# Fitting a minibinder to a Sporomusa phosphohydrolase

The surface covered by this 72-residue minibinder is a patchwork of helices and loops on a metal-dependent phosphohydrolase from Sporomusa. The binder's second and third helices, with the loop connecting them, lie across a partly nonpolar face, while its C-terminal tail reaches into a neighboring region rich in charged side chains. All structures and binding outcomes here come from computation, and none has been measured.

Target sequence: MTELNYLYQWLEKYIHTYYTDDKFIMERVLLKEEHSKRVADNTVKLAQYANLTARQQTLAEVIGLFHDLARFRQVTEYRTFVDAESFDHGNVGAVMLAESGLLQEFSPVEQTAITFAIIAHNKMSIAPTTPENELFAKIIRDADKLDIFRVLPPIQANHDYSPIMLEQLKNGGVLSYTDVKTVADKRLIRLSWFYDINFDWTLIQLVEEGHLKRQLAALPDNEDCSVIKATLNEYIDNRLK

Starting binder: MSPFDKLEERLRSILRRGPDAPTRRQVASLFEELRSLLNSKIPGLSEELRVMVFREVLDSVERNGGESRYDF

This is the structural model for those sequences.
């Protein structure tokens, strides 16, 4: 923890430079400040669950703390978190961290693991890499989604789901934003994230805390959504056996 | 040809594609940062890390078609 104190202090000071009287930006800066700290906590807990060394737990904590580094610039300059309307916050964040000099105390292998994980955290899939880089990428992707489910209520929308999205989710698996037409479709995207959880520990947290139940309860009682619920529940039951 | 020369050539190739390509917009928004990374003299920032970050960024843009999947 003493080793990481300089990182926490640096990030606090950096984020403070984005504090502003613009309420839209300030609310989002504060959201991401707290999110970054909670995700760092999640990465440590997940690394402990996976029986990683104390050093690996340190790497996980750094990745969690800095994974959204570019978000403060993103919301300030573009007034959005949508990467397609601005820039890829994973890629930019990794470049920013690499250029910061903050990683100079880490070995080249460790610096690679940290920056690769940040790049990978917001991608559809993890690019081919070494087993250790893949492990840290899996950790940050789970830790990030866990906080999102904890912090954000189910998406409020009507039930005007696109047929292609319903059919894809009835078959199970992660959905792509390229097919989104409606706000309701975003609810389906969020549900599909359960298929993209890498560790049983994470999935157990999501189930025991009631997030699965709350997300499913947002769906209407019709034939398509009954299949979606049954398919996802079966997947999770099989996964946790 | 150095690893940086090859990566810069990939960058220029992406930038010369059709003007509406999402990959071009994503790369254009990172162009100055990627060039800064190439020329960095920051202590503790190894050549291997600079090459890896540059390569992984370009690979992600080309693999994902310029689209990222992200949290809200």

Each variant is built on the best design so far and compared with it. Substituted residues belong to the binder, and the residues they touch belong to the target. Because substitutions arrive together, their individual roles are usually a matter of inference.

## Helix 2, the connecting loop and the tail

The first variant is R25A + S68D + Y70M. Arg25 grazes Ala84, while in the tail Ser68 hydrogen-bonds to Asp83 and Tyr70 rests on Val82. The predicted effect is strongly negative, and the binder cannot be placed reliably. Asp68 may be repelled by the target's Asp83.

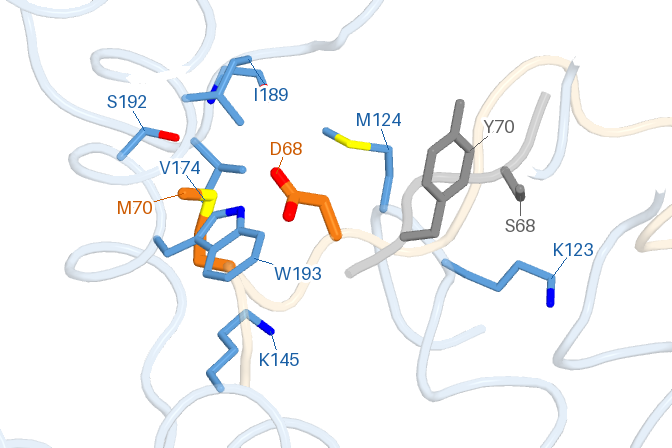
Y70M and S68D, overlaid on the earlier pose near target Lys123, Met124 and Trp193, with old side chains gray, new ones orange and target residues blue. Here and below, any dashes link polar atoms that lie close in one sampled model; the description keeps to bonds found in a majority of the models.

L30D + L37M + D71N replaces leucines lying against Val92 and Glu99, and an aspartate whose backbone bonds to Arg71. It comes out far behind in the prediction, with no dependable binding arrangement. Putting a charge against the nonpolar Val92 is a plausible cost.

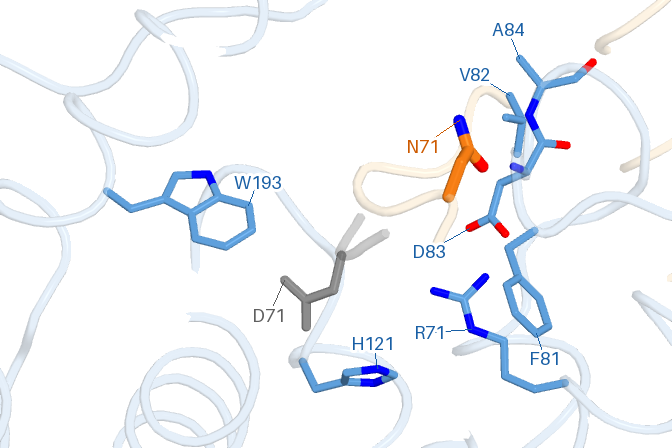
D71N, overlaid on the earlier pose near target Arg71, Val82 and Asp83.

In I42L + G44R + L49Q, the original Ile42 touches Glu99, Gly44 bonds to Gln111 through its backbone, and Leu49 lies against Gln111. Predicted affinity is much lower, and the placement is again uncertain. The loop may need glycine's flexibility, or position 49 may need a nonpolar side chain.

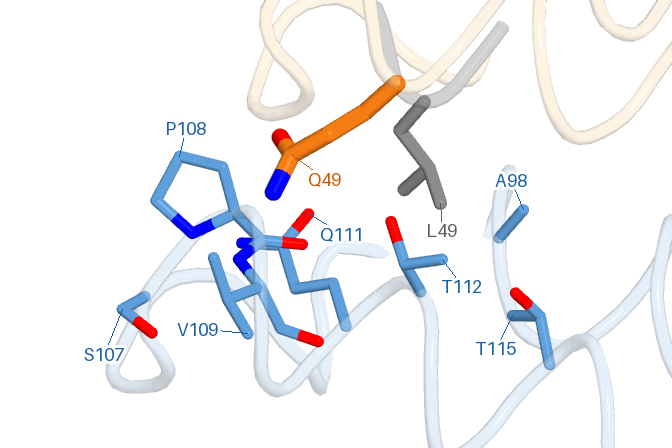
L49Q, overlaid on the earlier pose near target Ala98, Gln111 and Thr115.

L45A + R63D shortens a leucine resting on Ala98 and reverses the charge of an arginine that skims Ala127. The variant falls far behind in the prediction. Without a trustworthy model of the complex, lost packing at position 45 is only a guess at the cause.

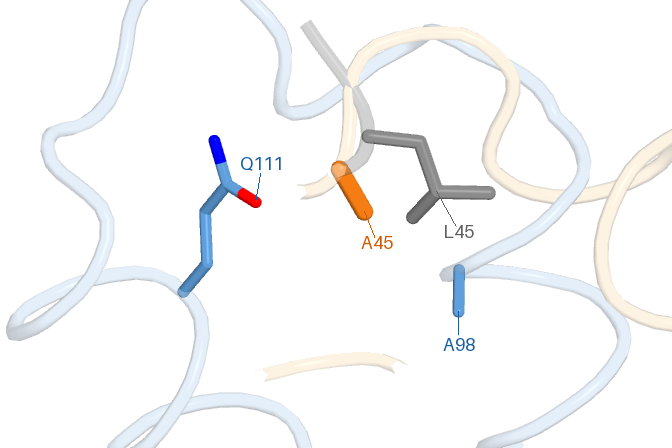
L45A, overlaid on the earlier pose near target Ala98 and Gln111.

## Around target Ala98 and Asp83

L49F + S68T + Y70S revisits the residues touching Gln111, Asp83 and Val82, respectively. The predicted effect is positive, and all three substitutions carry forward. Phe49 spans Ala98, Gln111 and Thr115. Thr68 keeps the hydrogen bond to Asp83 and adds packing against Asp88 and Asn122, while Ser70 bonds to the backbone of Asp83. A broader nonpolar contact and small hydroxyl groups beside the acidic residue probably suit their separate surroundings.

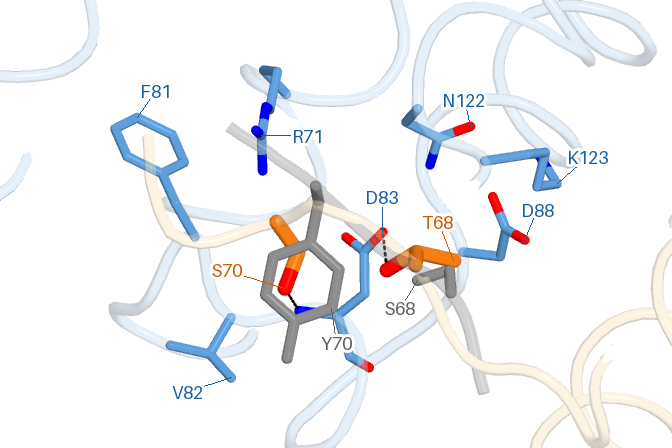
Y70S and S68T beside target Val82, Asp83, Asp88 and Asn122.

Next comes L30E + L45A, where Leu30 covers Val92 and Leu45 now only brushes Ala98. Predicted affinity is far lower. Glu30 bonds to Asn91 but sits close to the like-charged Asp88, and Ala45 makes little contact. Both acids tried at position 30 accompany large losses, as does L45A each time, so either change could be responsible.

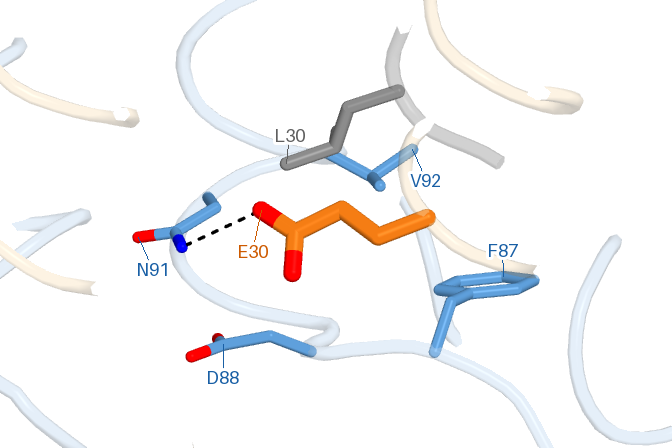
L30E among target Phe87, Asp88, Asn91 and Val92.

P43N + T68V + S70W alters a proline that grazes Gln104 and both residues that hydrogen-bond to Asp83. This comes out well behind in the prediction, by a large margin. Trp70 reaches His89, Ile148, Tyr177 and Trp193, but both bonds to Asp83 disappear. Valine resembles threonine in shape yet lacks its hydroxyl, and the added packing apparently cannot compensate.

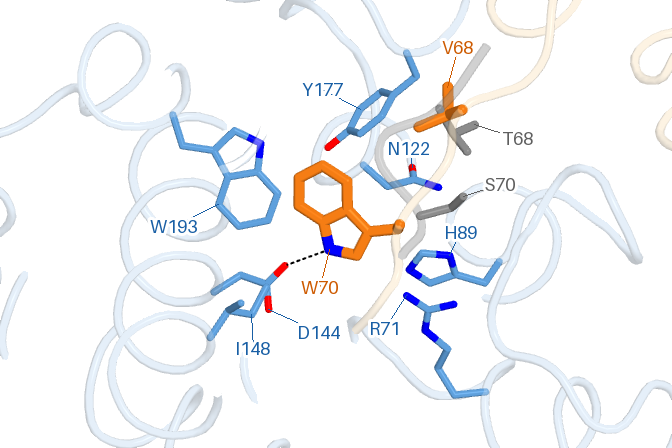
S70W and T68V, with target His89, Asn122, Ile148, Tyr177 and Trp193.

## The tail near target Asp144 and Tyr177

F49W + R69Y + D71Q changes Phe49, on its patch around Ala98, and two tail residues. Arg69 forms a salt bridge with Asp144, bonds to the backbones of His121 and Asn122, and packs against Lys145 and Trp193; Asp71 bonds to Tyr177. The predicted effect is negative. Trp49 gains a bond to Thr115 and Gln71 one to Lys186, but Tyr69 gives up the salt bridge and the His121 bond, which may matter more.

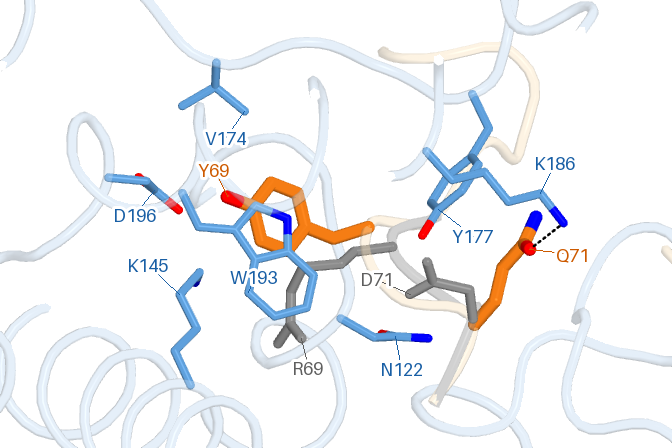
R69Y and D71Q near target Asn122, Lys145, Tyr177, Lys186 and Trp193.

E67A + T68Y + R69V replaces Glu67, which bonds to Ser176 and Tyr177, together with the partners of Asp83 and Asp144. Predicted affinity is lower. The binder shifts, Ala67 and Tyr68 find no lasting contact, and Val69 only skims Lys186. Removing neighboring polar anchors together probably loosens the tail.

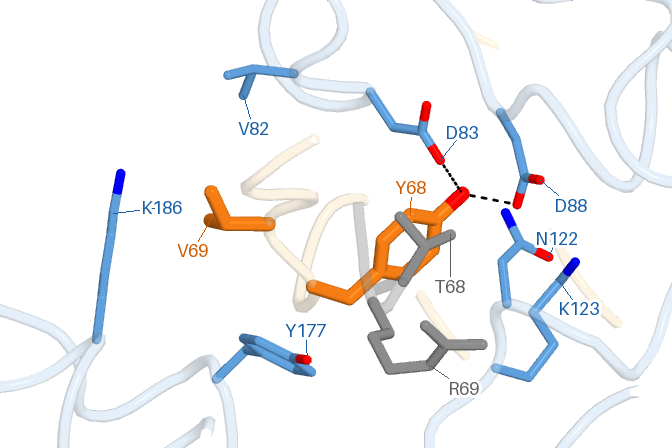
T68Y and R69V, with target Asp83, Asn122, Tyr177 and Lys186.

## Helix 3 and its neighbors

In S29N + E56L + R63H, Ser29 starts with slight contact to Phe87, Glu56 lies on Phe116, and Arg63 lies on Ala127. The variant comes out ahead in the prediction and becomes the best design so far. Asn29 bonds to the backbone of Ser86 and packs against Phe87. Leu56 covers Thr115 and Phe116, while His63 bonds to Ser125 and rests on Ala127 and Pro128. Closer fits at these sites, and the removal of a charge beside an aromatic ring, may all contribute.

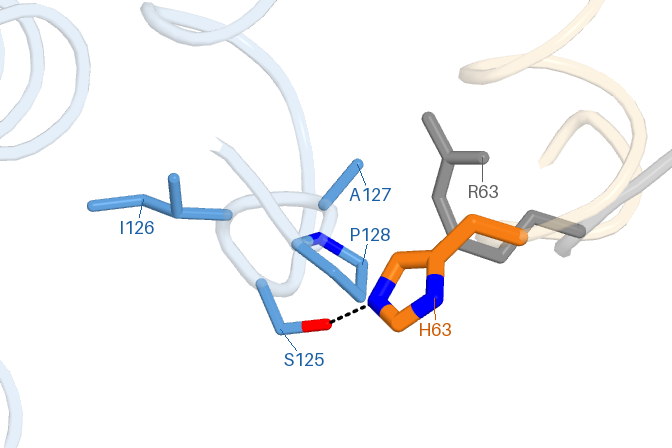
R63H beside target Ser125, Ile126, Ala127 and Pro128.

V57R + S60W + R69M replaces Val57, packed against Asn91 and Ile119, Ser60, lightly touching the same pair, and the salt-bridging Arg69. The predicted effect is severely negative, and no reliable complex emerges. Two much larger side chains may crowd helix 3 away from the target.

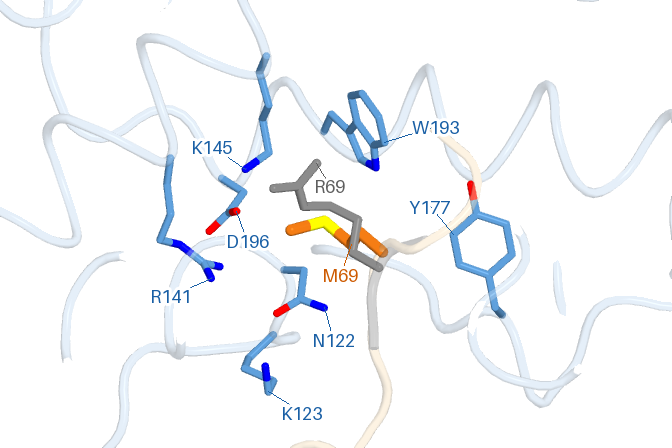
R69M near target Asn122, Lys145, Tyr177 and Trp193.

For I42E + N64T, the existing contacts are Ile42 against Glu99 and Asn64 against Lys123, with a bond to the backbone of Ser125. Predicted affinity is essentially unchanged, and the pair is not kept. Glu42 moves to Ser100 and Gly101, while Thr64 retains the packing but loses the bond. These positions seem to allow some variation.

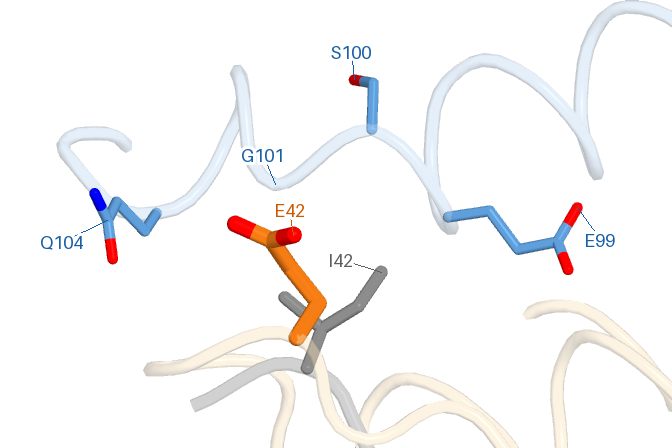
I42E near target Glu99, Ser100, Gly101 and Gln104.

M52E + R69S changes Met52, which lies across Gln111, Thr112 and Thr115, and again removes the arginine paired with Asp144. The variant comes out about level in the prediction and is set aside. Glu52 bonds to Thr112, Ser69 bonds to the backbones of Asn122 and Lys123, and the binder's Asp71 trades a salt bridge with Arg190 for one with Lys186. The new hydrogen bonds may offset the lost arginine contacts.

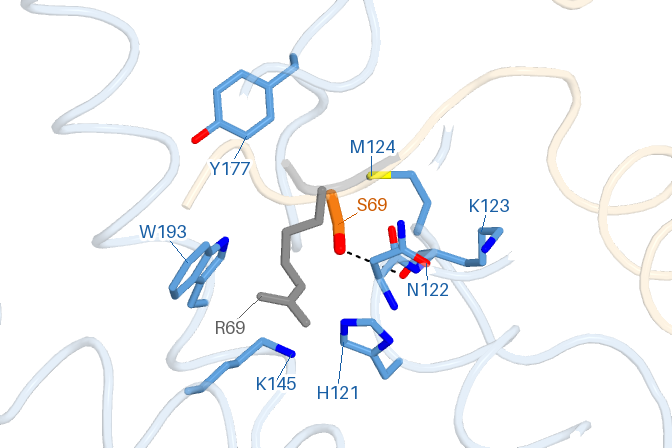
R69S beside target His121, Asn122, Lys123 and Met124.

I42T + L56Q puts polar side chains in place of the isoleucine on Glu99 and the leucine on Thr115 and Phe116. Predicted affinity is much higher, and both substitutions are retained. Thr42 bonds to the backbone of Glu99. Gln56 preserves the leucine's packing while bonding to Thr115 and to the backbones of Thr112 and Phe116. A neutral amide plausibly serves this mixed surface better than either the original charged glutamate or a purely nonpolar leucine.

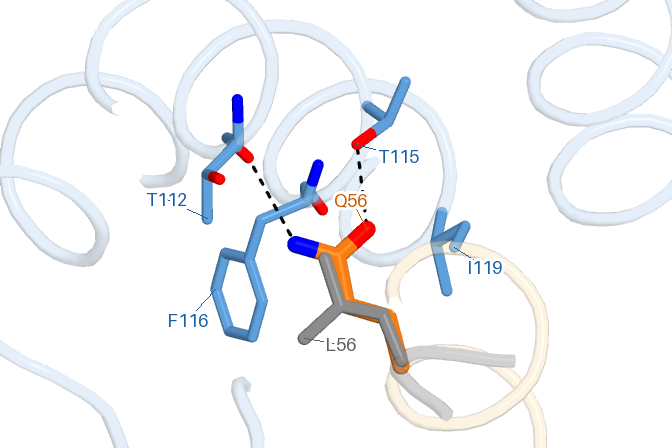
L56Q against target Thr112, Thr115, Phe116 and Ile119.

## The end of the tail and helix 2

R25K + D59F + F72I changes Arg25, now against Glu85 and Ser86, Asp59, which grazes Ala127, and Phe72, nestled among Ile148, Leu152 and Arg190. It lands far behind in the prediction. Phe59 gains packing from Ile126 to Pro128, and Ile72 keeps its backbone bonds while exchanging Arg190 for Trp193. However, Lys25 loses steady contact, and the binder's Asn29 and Ser36 lose their hydrogen bonds. A weaker hold by helix 2 may outweigh the gains.

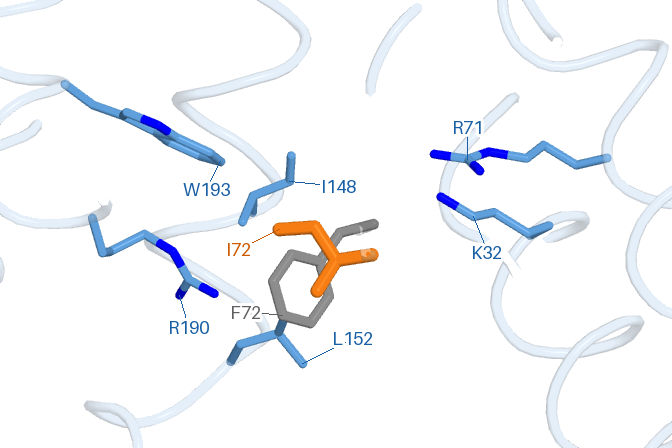
F72I among target Ile148, Leu152, Arg190 and Trp193.

M52E + R69I + D71R replaces the residues touching Thr112, Asp144 and Tyr177, respectively. The predicted effect is roughly neutral, so the best design so far stands. Glu52 still packs on Thr112. Ile69 loses the salt bridge but lies along Asn122, Lys123 and Met124, while Arg71 of the binder packs on Val82 and Tyr177, close to the like-charged Lys186. Gains and losses appear to balance.

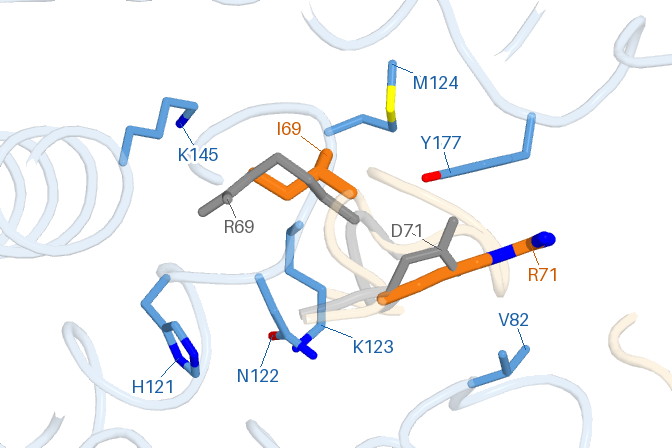
R69I and D71R near target Val82, Asn122, Lys123, Met124 and Tyr177.

In N29F + L37I + S70D, Asn29 initially bonds to Ser86, Leu37 covers Val95 and Glu99, and Ser70 bonds to Asp83. Predicted affinity is lower. Phe29 reaches Tyr78 but forfeits its hydrogen bond, Ile37 loses Val95, and Asp70 brings a negative charge next to Asp83. That repulsion is a likely contributor.

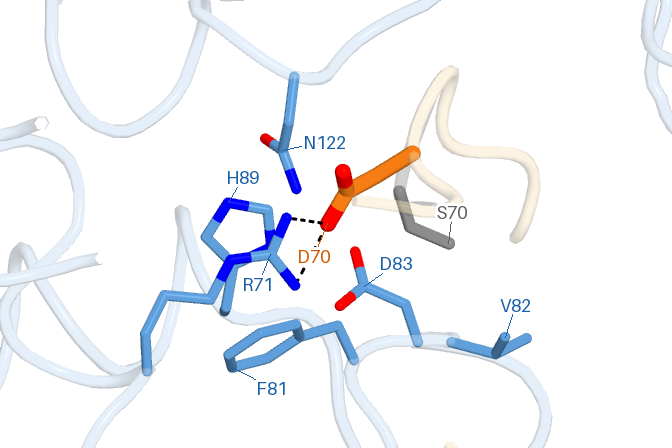
S70D near target Arg71, Val82, Asp83 and His89.

R69I + D71R changes the partners of Asp144 and Tyr177 while leaving Met52 in place. This pair comes out behind in the prediction. The salt bridge and the Tyr177 hydrogen bond are again lost, and the new arginine approaches Lys186. Since the same pair was neutral alongside M52E, Glu52 seems to compensate, although its contacts do not explain how.

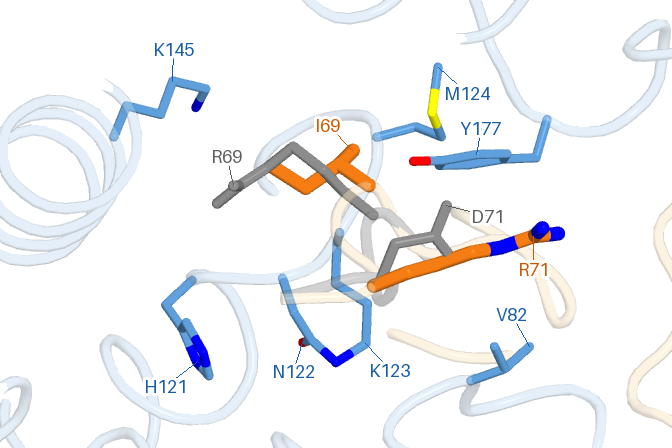
R69I and D71R, with target Val82, His121, Asn122, Met124 and Tyr177.

## The whole interface

The best design overall carries S29N + I42T + L49F + E56Q + R63H + S68T + Y70S. Its predicted affinity is far higher than that of the starting binder, and its interface is modelled with confidence.

Final binder: MSPFDKLEERLRSILRRGPDAPTRRQVANLFEELRSLLNSKTPGLSEEFRVMVFRQVLDSVEHNGGETRSDF

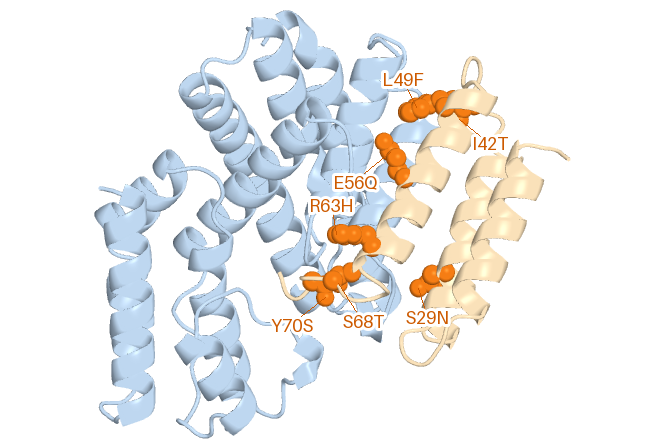
The final complex, with the target pale blue, the binder pale orange and side chains that differ from the start shown as orange spheres.

Along the helices, the predictions favor nonpolar packing edged with neutral hydrogen-bonding groups. The binder's Leu37, Phe49 and Val57 cover the target's Val95, Ala98 and Ile119, while Gln56 both packs and bonds around Thr115 and Phe116. Asn29, Thr42 and His63 add bonds to the target's Ser86, Glu99 and Ser125.

In the tail, the predictions favor small hydroxyl side chains at positions 68 and 70 beside the target's Asp83. The binder's Glu67 and Asp71 bond to Tyr177, and Phe72 packs against Ile148 and Leu152. Arginine at position 69, paired with the target's Asp144, is worth keeping, though variants that also carry Glu52 can hold level without it.

The predictions argue against acids at binder positions 30, 68 and 70, shortening Leu45, adding bulk at 57 and 60, and trading away the tail's hydrogen bonds for extra packing. Each warning comes from combined substitutions, so it is less certain for any single residue.